# Mutating an antibody Fv against an HTH-like domain

The target is an HTH-like domain-containing protein from Actinomycetes, possibly a single domain of a longer chain. Its binding site spans several helices and adjoining loops, mixing charged and nonpolar side chains. Every structure and binding effect described here comes from prediction rather than measurement.

Target sequence: MSRFQFVADHLHAFEVKWLCALVEVARSSFYAWLAGADGRAAREAADQVLAERIRVVHDEDNTYGAPRITAELNDGVPDGERVNHKRVARVMRSHGIAGYRRRRRENHGG

Starting Fv: VH: QVQLVESGGGLVQPGRSLRLSCAASGFSFRLYTMHWVRQVPGKGLEWVSGIGLVGKTTVYADFVKGRFTIARDNAKNSLFLQMNSLRAEDTALYYCAKALVLSPSTDYTFDVWGQGTTVTVSS VL: AIQMTQSPSSLSASVGDRVTITCRTSQTIYSALNWYQQKPGKAPKLLIYDASTLRSGVPSRFSGSGYGTDFTLTISSLQPEDFATYFCQQTFDDDVAFGQGTKVEIK

Structure prediction before any mutation:
């Protein structure tokens, strides 16, 4: 169980294939564990997929906050399949993704 | 309107190469896993290859490994399939497909397809 | 590799009939199964994913059920526009596979 939880916790940084090899579990066994997990583990796995998509948008402009990232995620998405910005904000916080404000031209102390 | 449009198919001799293209519009292309799926008329569907969001992770069906290369250009909203060492059994209608990407299992769930481009490999 | 077997290969039914198509797998895929509809000359259309989740915009007469190795697509009241071939697809592993298809003909 701890090996499966390790794979789930590191999906954002590594491929499932490489993680599973590192902890000596079959990829199909990891997906079997996810399929049998309680609703919390399933939500965490879906949140990690969402975090990967959030990072793609955020890596293009790290000043983007949750509302702007949500707009990008929902472009071309049917209403019943859209992600809400509160979920995006929560996933950004739990995965350490923050929107940075641009520094003022006048930075003091120098 | 979400749309995928394939091009680059044609008639080629065995051993030759083709490069397929897929132009995407109406959605944030860079946020989705993209795939190629093929179909011989009157036969079932065969998944060919998939590529992750930034193009670093690629996966291939065993029957095309070493011969086909999937690529994407997110700035141009384009997906590609370089097909080398073509064989008669590669003759098919090739579809570009977009995955849902809601959970680990939906990376292979294809919610939008193009109309396909025909590849014919014949002497 | 996970073997996918659809039944029947083809069927004929009247408008209004309940139609059932099955997909069996050689090992458990839990709920990692999709259903697609393909009309002649058209690309496949996603109907159902994760065994039972209906895709947005798909009519409610379509439903999916199953878990493990036995999965069912049901059309509760067949309509003329449901003439098509239906495919199941497993998404459990990287060796993605489709069933061979079930052709539904409307009398």
């Amino acid at each position: 169980m701890s090996r499966f939880q390790f794979v789930a916790d590191h999906l954002h940084a590594f491929e499932v294939k490489w993680l599973c090899a590192l902890v000596e579990v079959a990829r199909s066994s990891f997906y079997a564990w996810l399929a049998g997990a309680d609703g919390r583990a399933a939500r965490e796995a879906a949140d990690q997929v969402l975090a990967e998509r959030i990072r793609v948008v955020h890596d293009e402009d790290n000043t983007y906050g949750a509302p702007r990232i949500t707009a990008e995620l929902n472009d071309g998405v049917p209403d019943g399949e859209r992600v809400n910005h509160k979920r995006v904000a929560r996933v950004m916080r739990s995965h350490g993704i923050a929107g940075y404000r641009r520094r003022r031209r006048e930075n003091h102390g120098g | 309107q979400v749309q995928l449009v394939e091009s680059g198919g044609g008639l080629v001799q065995p051993g030759r190469s083709l490069r397929l293209s897929c132009a995407a519009s109406g959605f944030s292309f860079r946020l989705y896993t993209m795939h190629w799926v093929r179909q011989v008329p009157g036969k079932g569907l065969e998944w060919v290859s998939g590529i992750g969001l930034v193009g670093k992770t690629t996966v291939y069906a065993d029957f095309v490994k070493g011969r086909f290369t999937i690529a994407r250009d997110n700035a141009k909203n384009s997906l590609f399939l370089q097909m080398n060492s073509l064989r008669a059994e590669d003759t098919a209608l090739y579809y570009c497909a977009k995955a849902l990407v809601l959970s680990p299992s939906t990376d292979y769930t294809f919610d939008v397809w193009g109309q396909g481009t025909t590849v014919t490999v014949s002497s | 590799a996970i073997q996918m077997t659809q039944s029947p290969s083809s069927l004929s039914a009247s408008v209004g009939d309940r139609v059932t198509i099955t997909c069996r797998t050689s090992q458990t895929i839990y709920s990692a199964l999709n259903w697609y509809q393909q009309k002649p000359g058209k690309a496949p259309k996603l109907l159902i994913y994760d065994a039972s989740t209906l895709r947005s915009g798909v009519p409610s007469r379509f439903s999916g059920s199953g878990y493990g190795t036995d999965f069912t697509l049901t059309i509760s009241s067949l309509q003329p526009e449901d003439f098509a071939t239906y495919f199941c697809q497993q998404t459990f592993d990287d060796d993605v596979a489709f069933g061979q298809g079930t052709k539904v003909e409307i009398k």

Binder residues carry H: for the heavy chain or L: for the light, and target residues have no prefix. Numbering is sequential along each chain.

At the start, CDR-H1 lies against Arg53, Val56, Glu60 and Glu72, and CDR-H3 reaches Tyr31, Ala45 and Val49. The light chain meets Ser28, Ala32 and Glu81.

## L:p.Tyr30Glu

L:Tyr30, in CDR-L1, rests on Ala32. What happens when an acid replaces the ring?

The variant is a poorer predicted binder, and the starting design stays. No reliable pose emerges, so the new contacts are unknown. Plausibly, alanine's methyl group offers a charge nothing in return for shedding water.

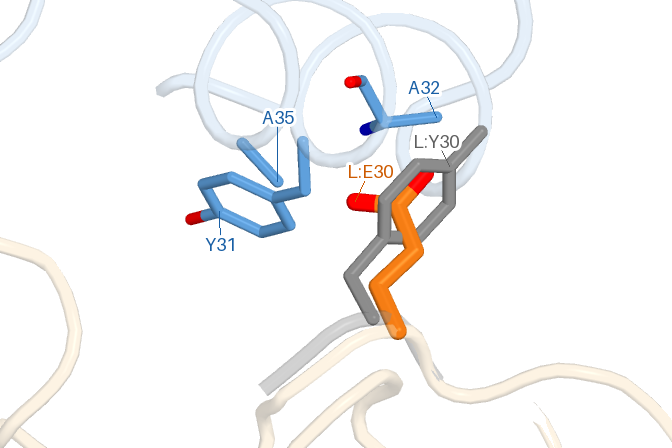
L:p.Tyr30Glu is overlaid on the earlier pose near Tyr31, Ala32 and Ala35, with the old side chain gray, the new one orange and target residues blue. Here and below, any dashes link polar atoms that lie close in one sampled model; the text goes by what most predictions agree on, which may be fewer bonds.

## L:p.Asp94Asn

In CDR-L3, L:Asp94 only grazes Arg27. Does its charge matter?

Predicted binding is about the same, and the mutation is not kept. The pose shifts, with asparagine brushing Lys17 and Arg27. So loose a contact probably has little to lose from a neutral group of similar size.

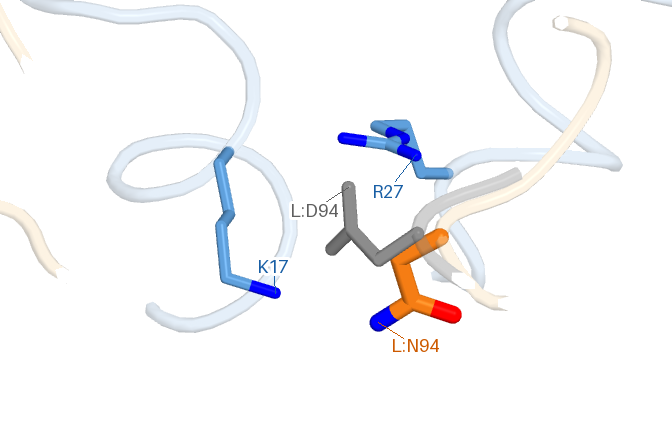
L:p.Asp94Asn is shown with Lys17 and Arg27.

## H:p.Val59Tyr and L:p.Thr91Ile

Neither H:Val59 in CDR-H2 nor L:Thr91 in CDR-L3 touches the target steadily. What do larger side chains do here?

The pair is predicted to strengthen binding, and both mutations enter the best design so far. H:Tyr59 hydrogen-bonds to Glu15 and lies against Lys17, while the L:Ile91 backbone bonds to Arg27. Tyrosine seems to span a gap that valine cannot, although this trial cannot divide the credit.

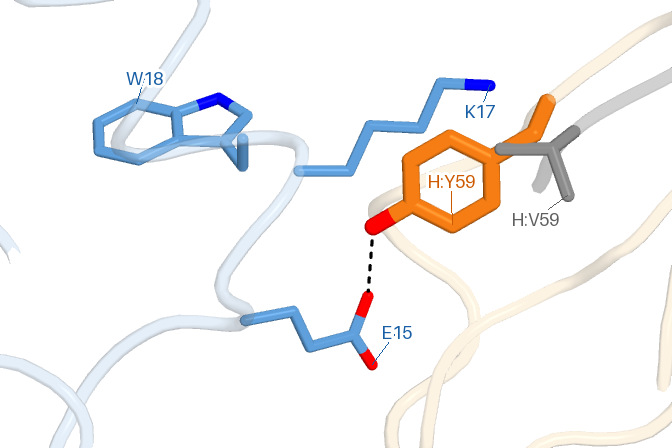
H:p.Val59Tyr is shown with Glu15, Lys17 and Trp18.

## L:p.Phe92Gln and L:p.Asp93Asn

L:Phe92 covers Ser28, Tyr31 and Ala32, and the L:Asp93 backbone hydrogen-bonds to Arg27. How does CDR-L3 fare with amides at both positions?

Predicted binding is weaker, so the pair is dropped. Glutamine merely skims the surface, and asparagine bonds to Ser28 and Ser29 instead. The pose moves, and H:Tyr59 lets go of Glu15 and Lys17. The new hydrogen bonds may not repay the lost aromatic packing, but either mutation could be responsible.

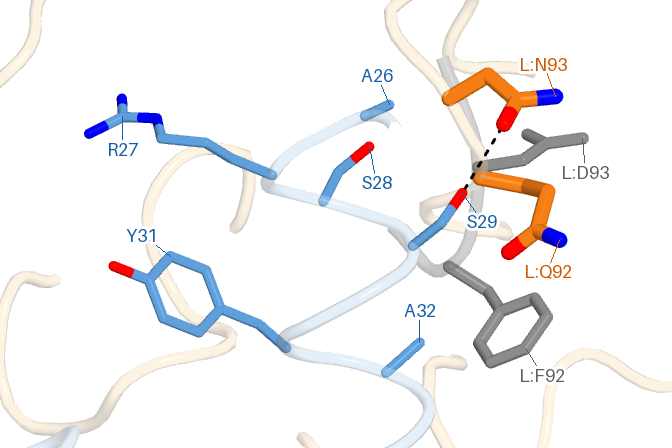
L:p.Phe92Gln and L:p.Asp93Asn are shown with Arg27, Ser28, Ser29, Tyr31 and Ala32.

## H:p.Arg30Tyr and H:p.Leu31Phe

H:Arg30 forms salt bridges with Glu60 and Glu72, while H:Leu31 nestles among Val56, Val57, Glu72 and Leu73. Can aromatic rings do these CDR-H1 jobs?

This is a far poorer predicted binder, with no trustworthy pose, and it is discarded. Tyrosine cannot supply arginine's positive charge, and phenylalanine may crowd leucine's niche. Both explanations are inferences, and the trial does not separate them.

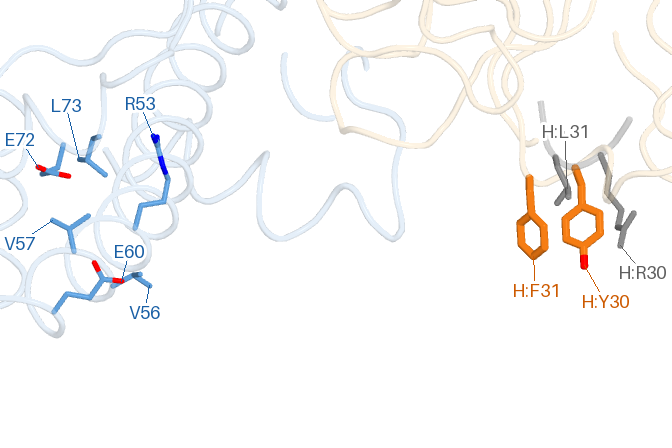
H:p.Arg30Tyr and H:p.Leu31Phe are shown with Arg53, Val56, Val57, Glu60, Glu72 and Leu73.

## L:p.Tyr30Lys

In the best design so far, L:Tyr30 lies across Ala32 and Ala35. What does a positive charge do in its place?

The mutation is predicted to impair binding greatly and is left behind. Lysine finds no stable contact, and the pose shifts, separating H:Ser28 from the Glu72 backbone. With both charges faring poorly, these alanines appear to prefer a broad nonpolar face.

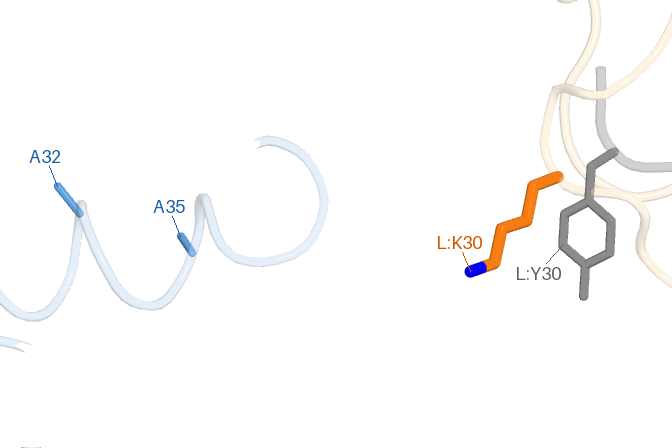
L:p.Tyr30Lys is shown with Ala32 and Ala35.

## L:p.Arg55Tyr

L:Arg55, in CDR-L2, packs against Glu81 and forms a salt bridge with it. How does a neutral ring compare?

The variant is a better predicted binder and becomes the best design so far. Tyrosine still packs against Glu81, now joined by H:Leu100. L:Tyr49 hydrogen-bonds to that glutamate, L:Ser56 bonds to the Gly80 backbone, and the acidic H:Asp111 no longer sits close to Glu81. An exposed salt bridge is often worth little, and this snugger arrangement probably outweighs it.

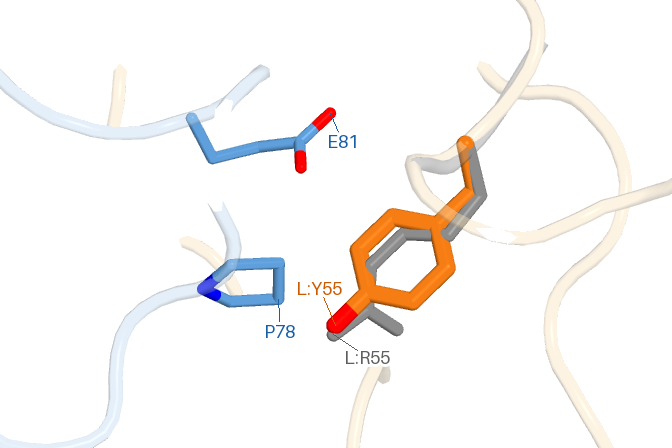
L:p.Arg55Tyr is shown with Pro78 and Glu81.

## L:p.Ser56Asn

Next door, L:Ser56 touches Pro78 and hydrogen-bonds to the Gly80 backbone. What follows from a longer polar side chain?

Predicted binding is weaker, and serine stays. Asparagine preserves those interactions and adds packing against Gly80, so the contacts do not explain the loss.

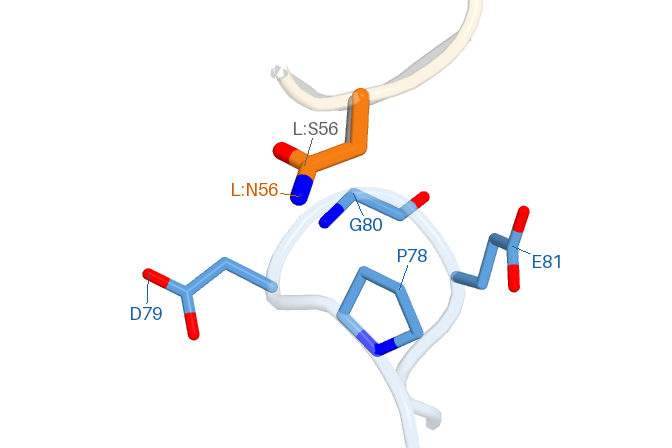
L:p.Ser56Asn is shown with Pro78, Asp79, Gly80 and Glu81.

## L:p.Ala32Tyr

L:Ala32, in CDR-L1, has no consistent contact with the target. What happens when it grows into a tyrosine?

The mutation is predicted to strengthen binding greatly and joins the best design so far. The ring lies against Tyr31 and hydrogen-bonds to its backbone, apparently filling unused space. Farther away, H:Thr57 settles onto Phe14 and Trp18, and H:Tyr59 packs against Glu15, suggesting that the whole Fv seats more closely.

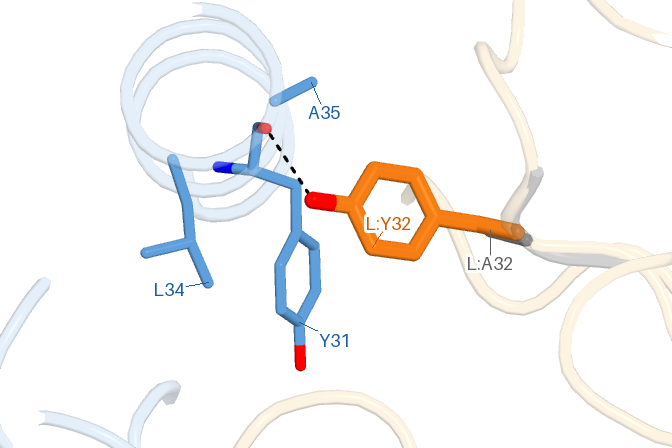
L:p.Ala32Tyr is shown with Tyr31, Leu34 and Ala35.

## L:p.Tyr49Arg

The framework residue L:Tyr49 hydrogen-bonds to Glu81. What does arginine make of that acidic partner?

It gives a poorer predicted binder and is not retained. Arginine hardly reaches Glu81, and H:Thr57 loses Phe14 and Trp18. An opposite charge seems of little use without the geometry to form a salt bridge.

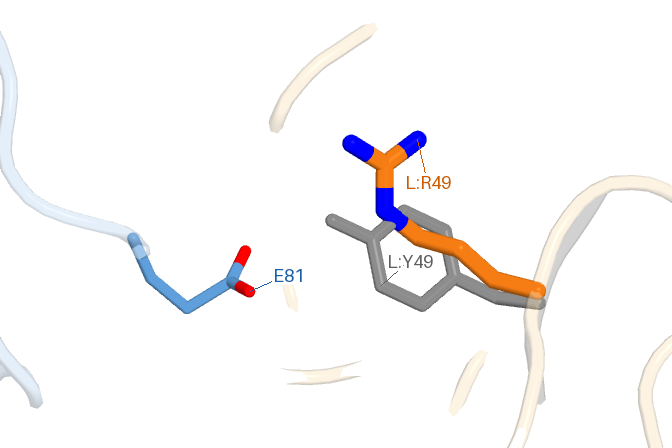
L:p.Tyr49Arg is shown with Glu81.

## H:p.Ser103Val and L:p.Phe92Leu

H:Ser103, in CDR-H3, skims Ala46 and Val49, while L:Phe92 covers Ser28, Tyr31 and Ala32. How do branched aliphatic side chains serve here?

Together they are predicted to weaken binding, and neither is kept. Valine remains as loosely engaged as serine, and leucine holds only Ser28. The lost ring is again a suspect, though L:Phe92 has not been changed alone.

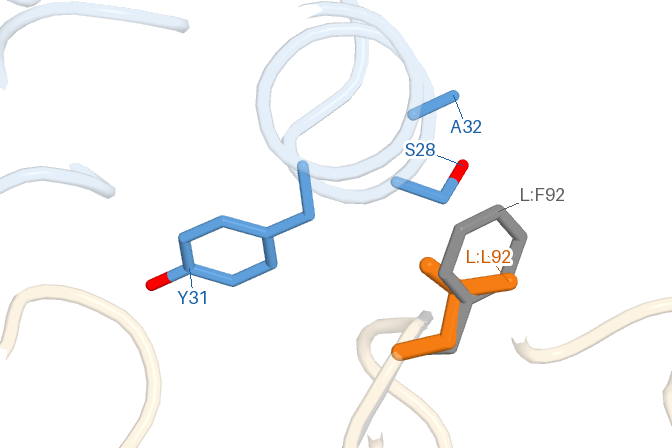
L:p.Phe92Leu is shown with Ser28, Tyr31 and Ala32.

## H:p.Tyr59Thr

H:Tyr59 now hydrogen-bonds to Glu15 and packs against Glu15, Lys17 and Trp18. Can threonine's hydroxyl stand in for tyrosine's?

Predicted binding is weaker, so tyrosine remains. Threonine touches only Lys17, and neighboring H:Thr57 slips off Phe14 and Trp18. Like the original valine, it is probably too short. This trial isolates the position and supports a contribution from the tyrosine itself.

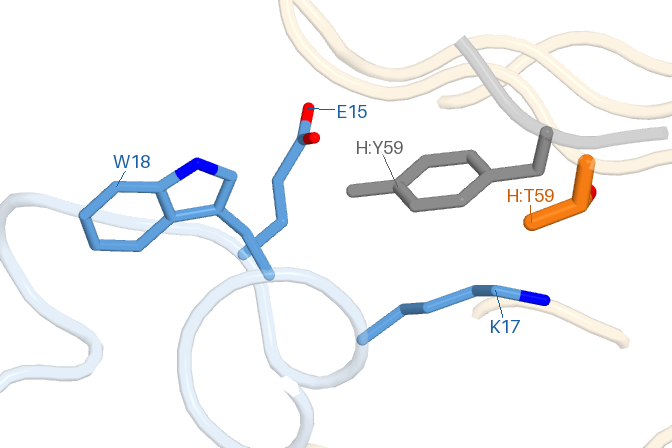
H:p.Tyr59Thr is shown with Glu15, Lys17 and Trp18.

## H:p.Leu102Trp and L:p.Tyr55His

H:Leu102, in CDR-H3, and L:Tyr55 both lean on Glu81. What happens when one grows and the other shrinks?

The combination is predicted to impair binding and is set aside. Tryptophan packs against Val77 instead, and histidine hydrogen-bonds to Glu81. H:Leu100 loses that glutamate, while H:Asp111 comes close to it again. Looser packing and renewed repulsion could explain the result, without singling out either mutation.

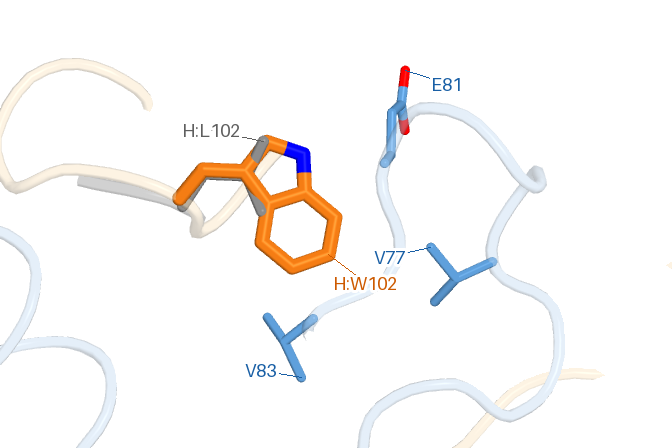
H:p.Leu102Trp is shown with Val77, Glu81 and Val83.

## L:p.Asp94Trp

By this point L:Asp94 touches Lys17 and forms a salt bridge with Arg27. How does a large ring fare beside these basic residues?

The variant is a much poorer predicted binder, and aspartate stays. Tryptophan packs against both, but the salt bridge disappears, as does the bond from H:Tyr59 to Glu15. Since asparagine was tolerated in the earlier, looser setting, bulk may matter as well as lost charge.

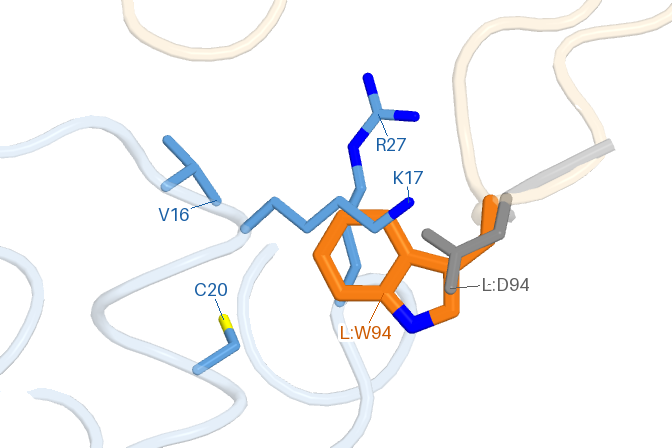
L:p.Asp94Trp is shown with Val16, Lys17, Cys20 and Arg27.

## H:p.Thr57Met and H:p.Leu102Asn

H:Thr57, in CDR-H2, rests on Phe14 and Trp18 and hydrogen-bonds to Glu15, while H:Leu102 contacts Glu81. What if the first turns nonpolar and the second polar?

Predicted binding is essentially unchanged, and the pair is not adopted. Methionine keeps the packing without the hydrogen bond, and asparagine only brushes Ala46 and Glu81. Both positions may be tolerant, or opposing effects may cancel.

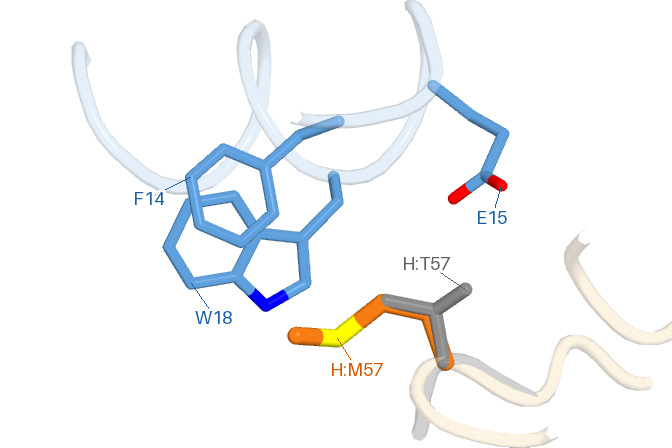
H:p.Thr57Met is shown with Phe14, Glu15 and Trp18.

## H:p.Ser103Tyr

H:Ser103 still sits at the fringe of Ala46 and Val49. What does a tyrosine do here?

The mutation is predicted to weaken binding, so serine remains. The ring reaches Ala46, but H:Thr57 loses Phe14 and Trp18, and H:Tyr59 stops packing against Glu15. The same losses accompanied the valine-containing pair, so a larger residue here may unsettle the fit elsewhere.

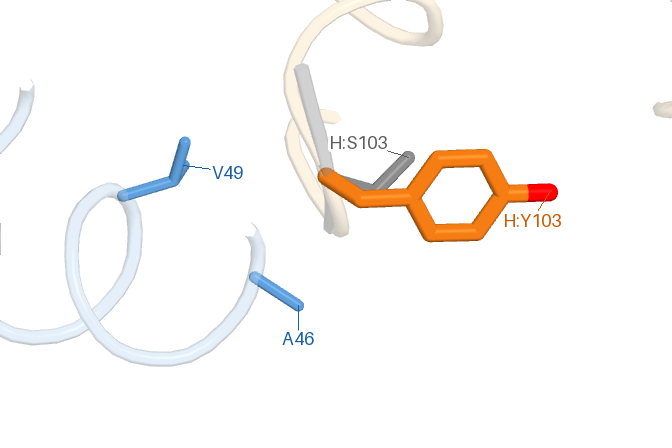
H:p.Ser103Tyr is shown with Ala46 and Val49.

## L:p.Tyr30Trp

L:Tyr30 continues to cover Ala32 and Ala35. How does a larger aromatic compare?

Predicted binding is about equal, and tyrosine is retained. Tryptophan covers the same alanines, suggesting that a flat ring matters here and extra size adds little.

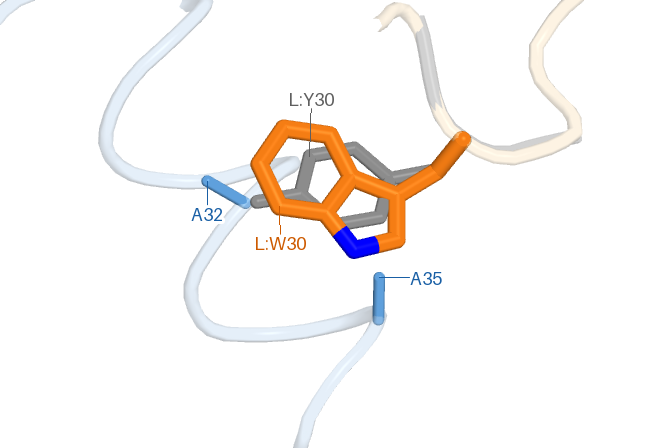
L:p.Tyr30Trp is shown with Ala32 and Ala35.

## The final design and what the target asks of it

The best design overall carries H:p.Val59Tyr, L:p.Thr91Ile, L:p.Arg55Tyr and L:p.Ala32Tyr. It is a far better predicted binder than the start, and its interface is modelled with confidence.

Final Fv: VH: QVQLVESGGGLVQPGRSLRLSCAASGFSFRLYTMHWVRQVPGKGLEWVSGIGLVGKTTYYADFVKGRFTIARDNAKNSLFLQMNSLRAEDTALYYCAKALVLSPSTDYTFDVWGQGTTVTVSS VL: AIQMTQSPSSLSASVGDRVTITCRTSQTIYSYLNWYQQKPGKAPKLLIYDASTLYSGVPSRFSGSGYGTDFTLTISSLQPEDFATYFCQQIFDDDVAFGQGTKVEIK

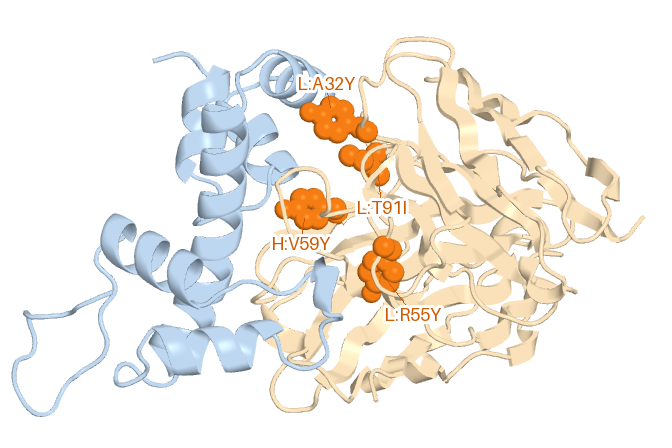
The final complex shows the target in pale blue and the binder in pale orange, with side chains that differ from the start as orange spheres.

The predictions favor aromatic side chains along the helix bearing Tyr31, Ala32 and Ala35: tyrosine at L:32, tyrosine or tryptophan at L:30 and, less certainly, phenylalanine at L:92. Near Glu15, Lys17 and Trp18, they favor the reach and hydroxyl of H:Tyr59. Around Glu81, they prefer tyrosine to arginine at both L:49 and L:55, with serine at L:56.

Charge appears useful where it finds a well-placed partner, as H:Arg30 does with Glu60 and Glu72, and L:Asp94 with Arg27. H:Leu31 supplies nonpolar packing against Val56, Val57 and Leu73, though it was tested only together with H:Arg30.

The predictions argue against charge at L:30, a short side chain at H:59, bulk at L:94 or H:103, and replacing H:Arg30 and H:Leu31 together with rings. They also disfavor gaining a local contact at the expense of the fit across the rest of the site.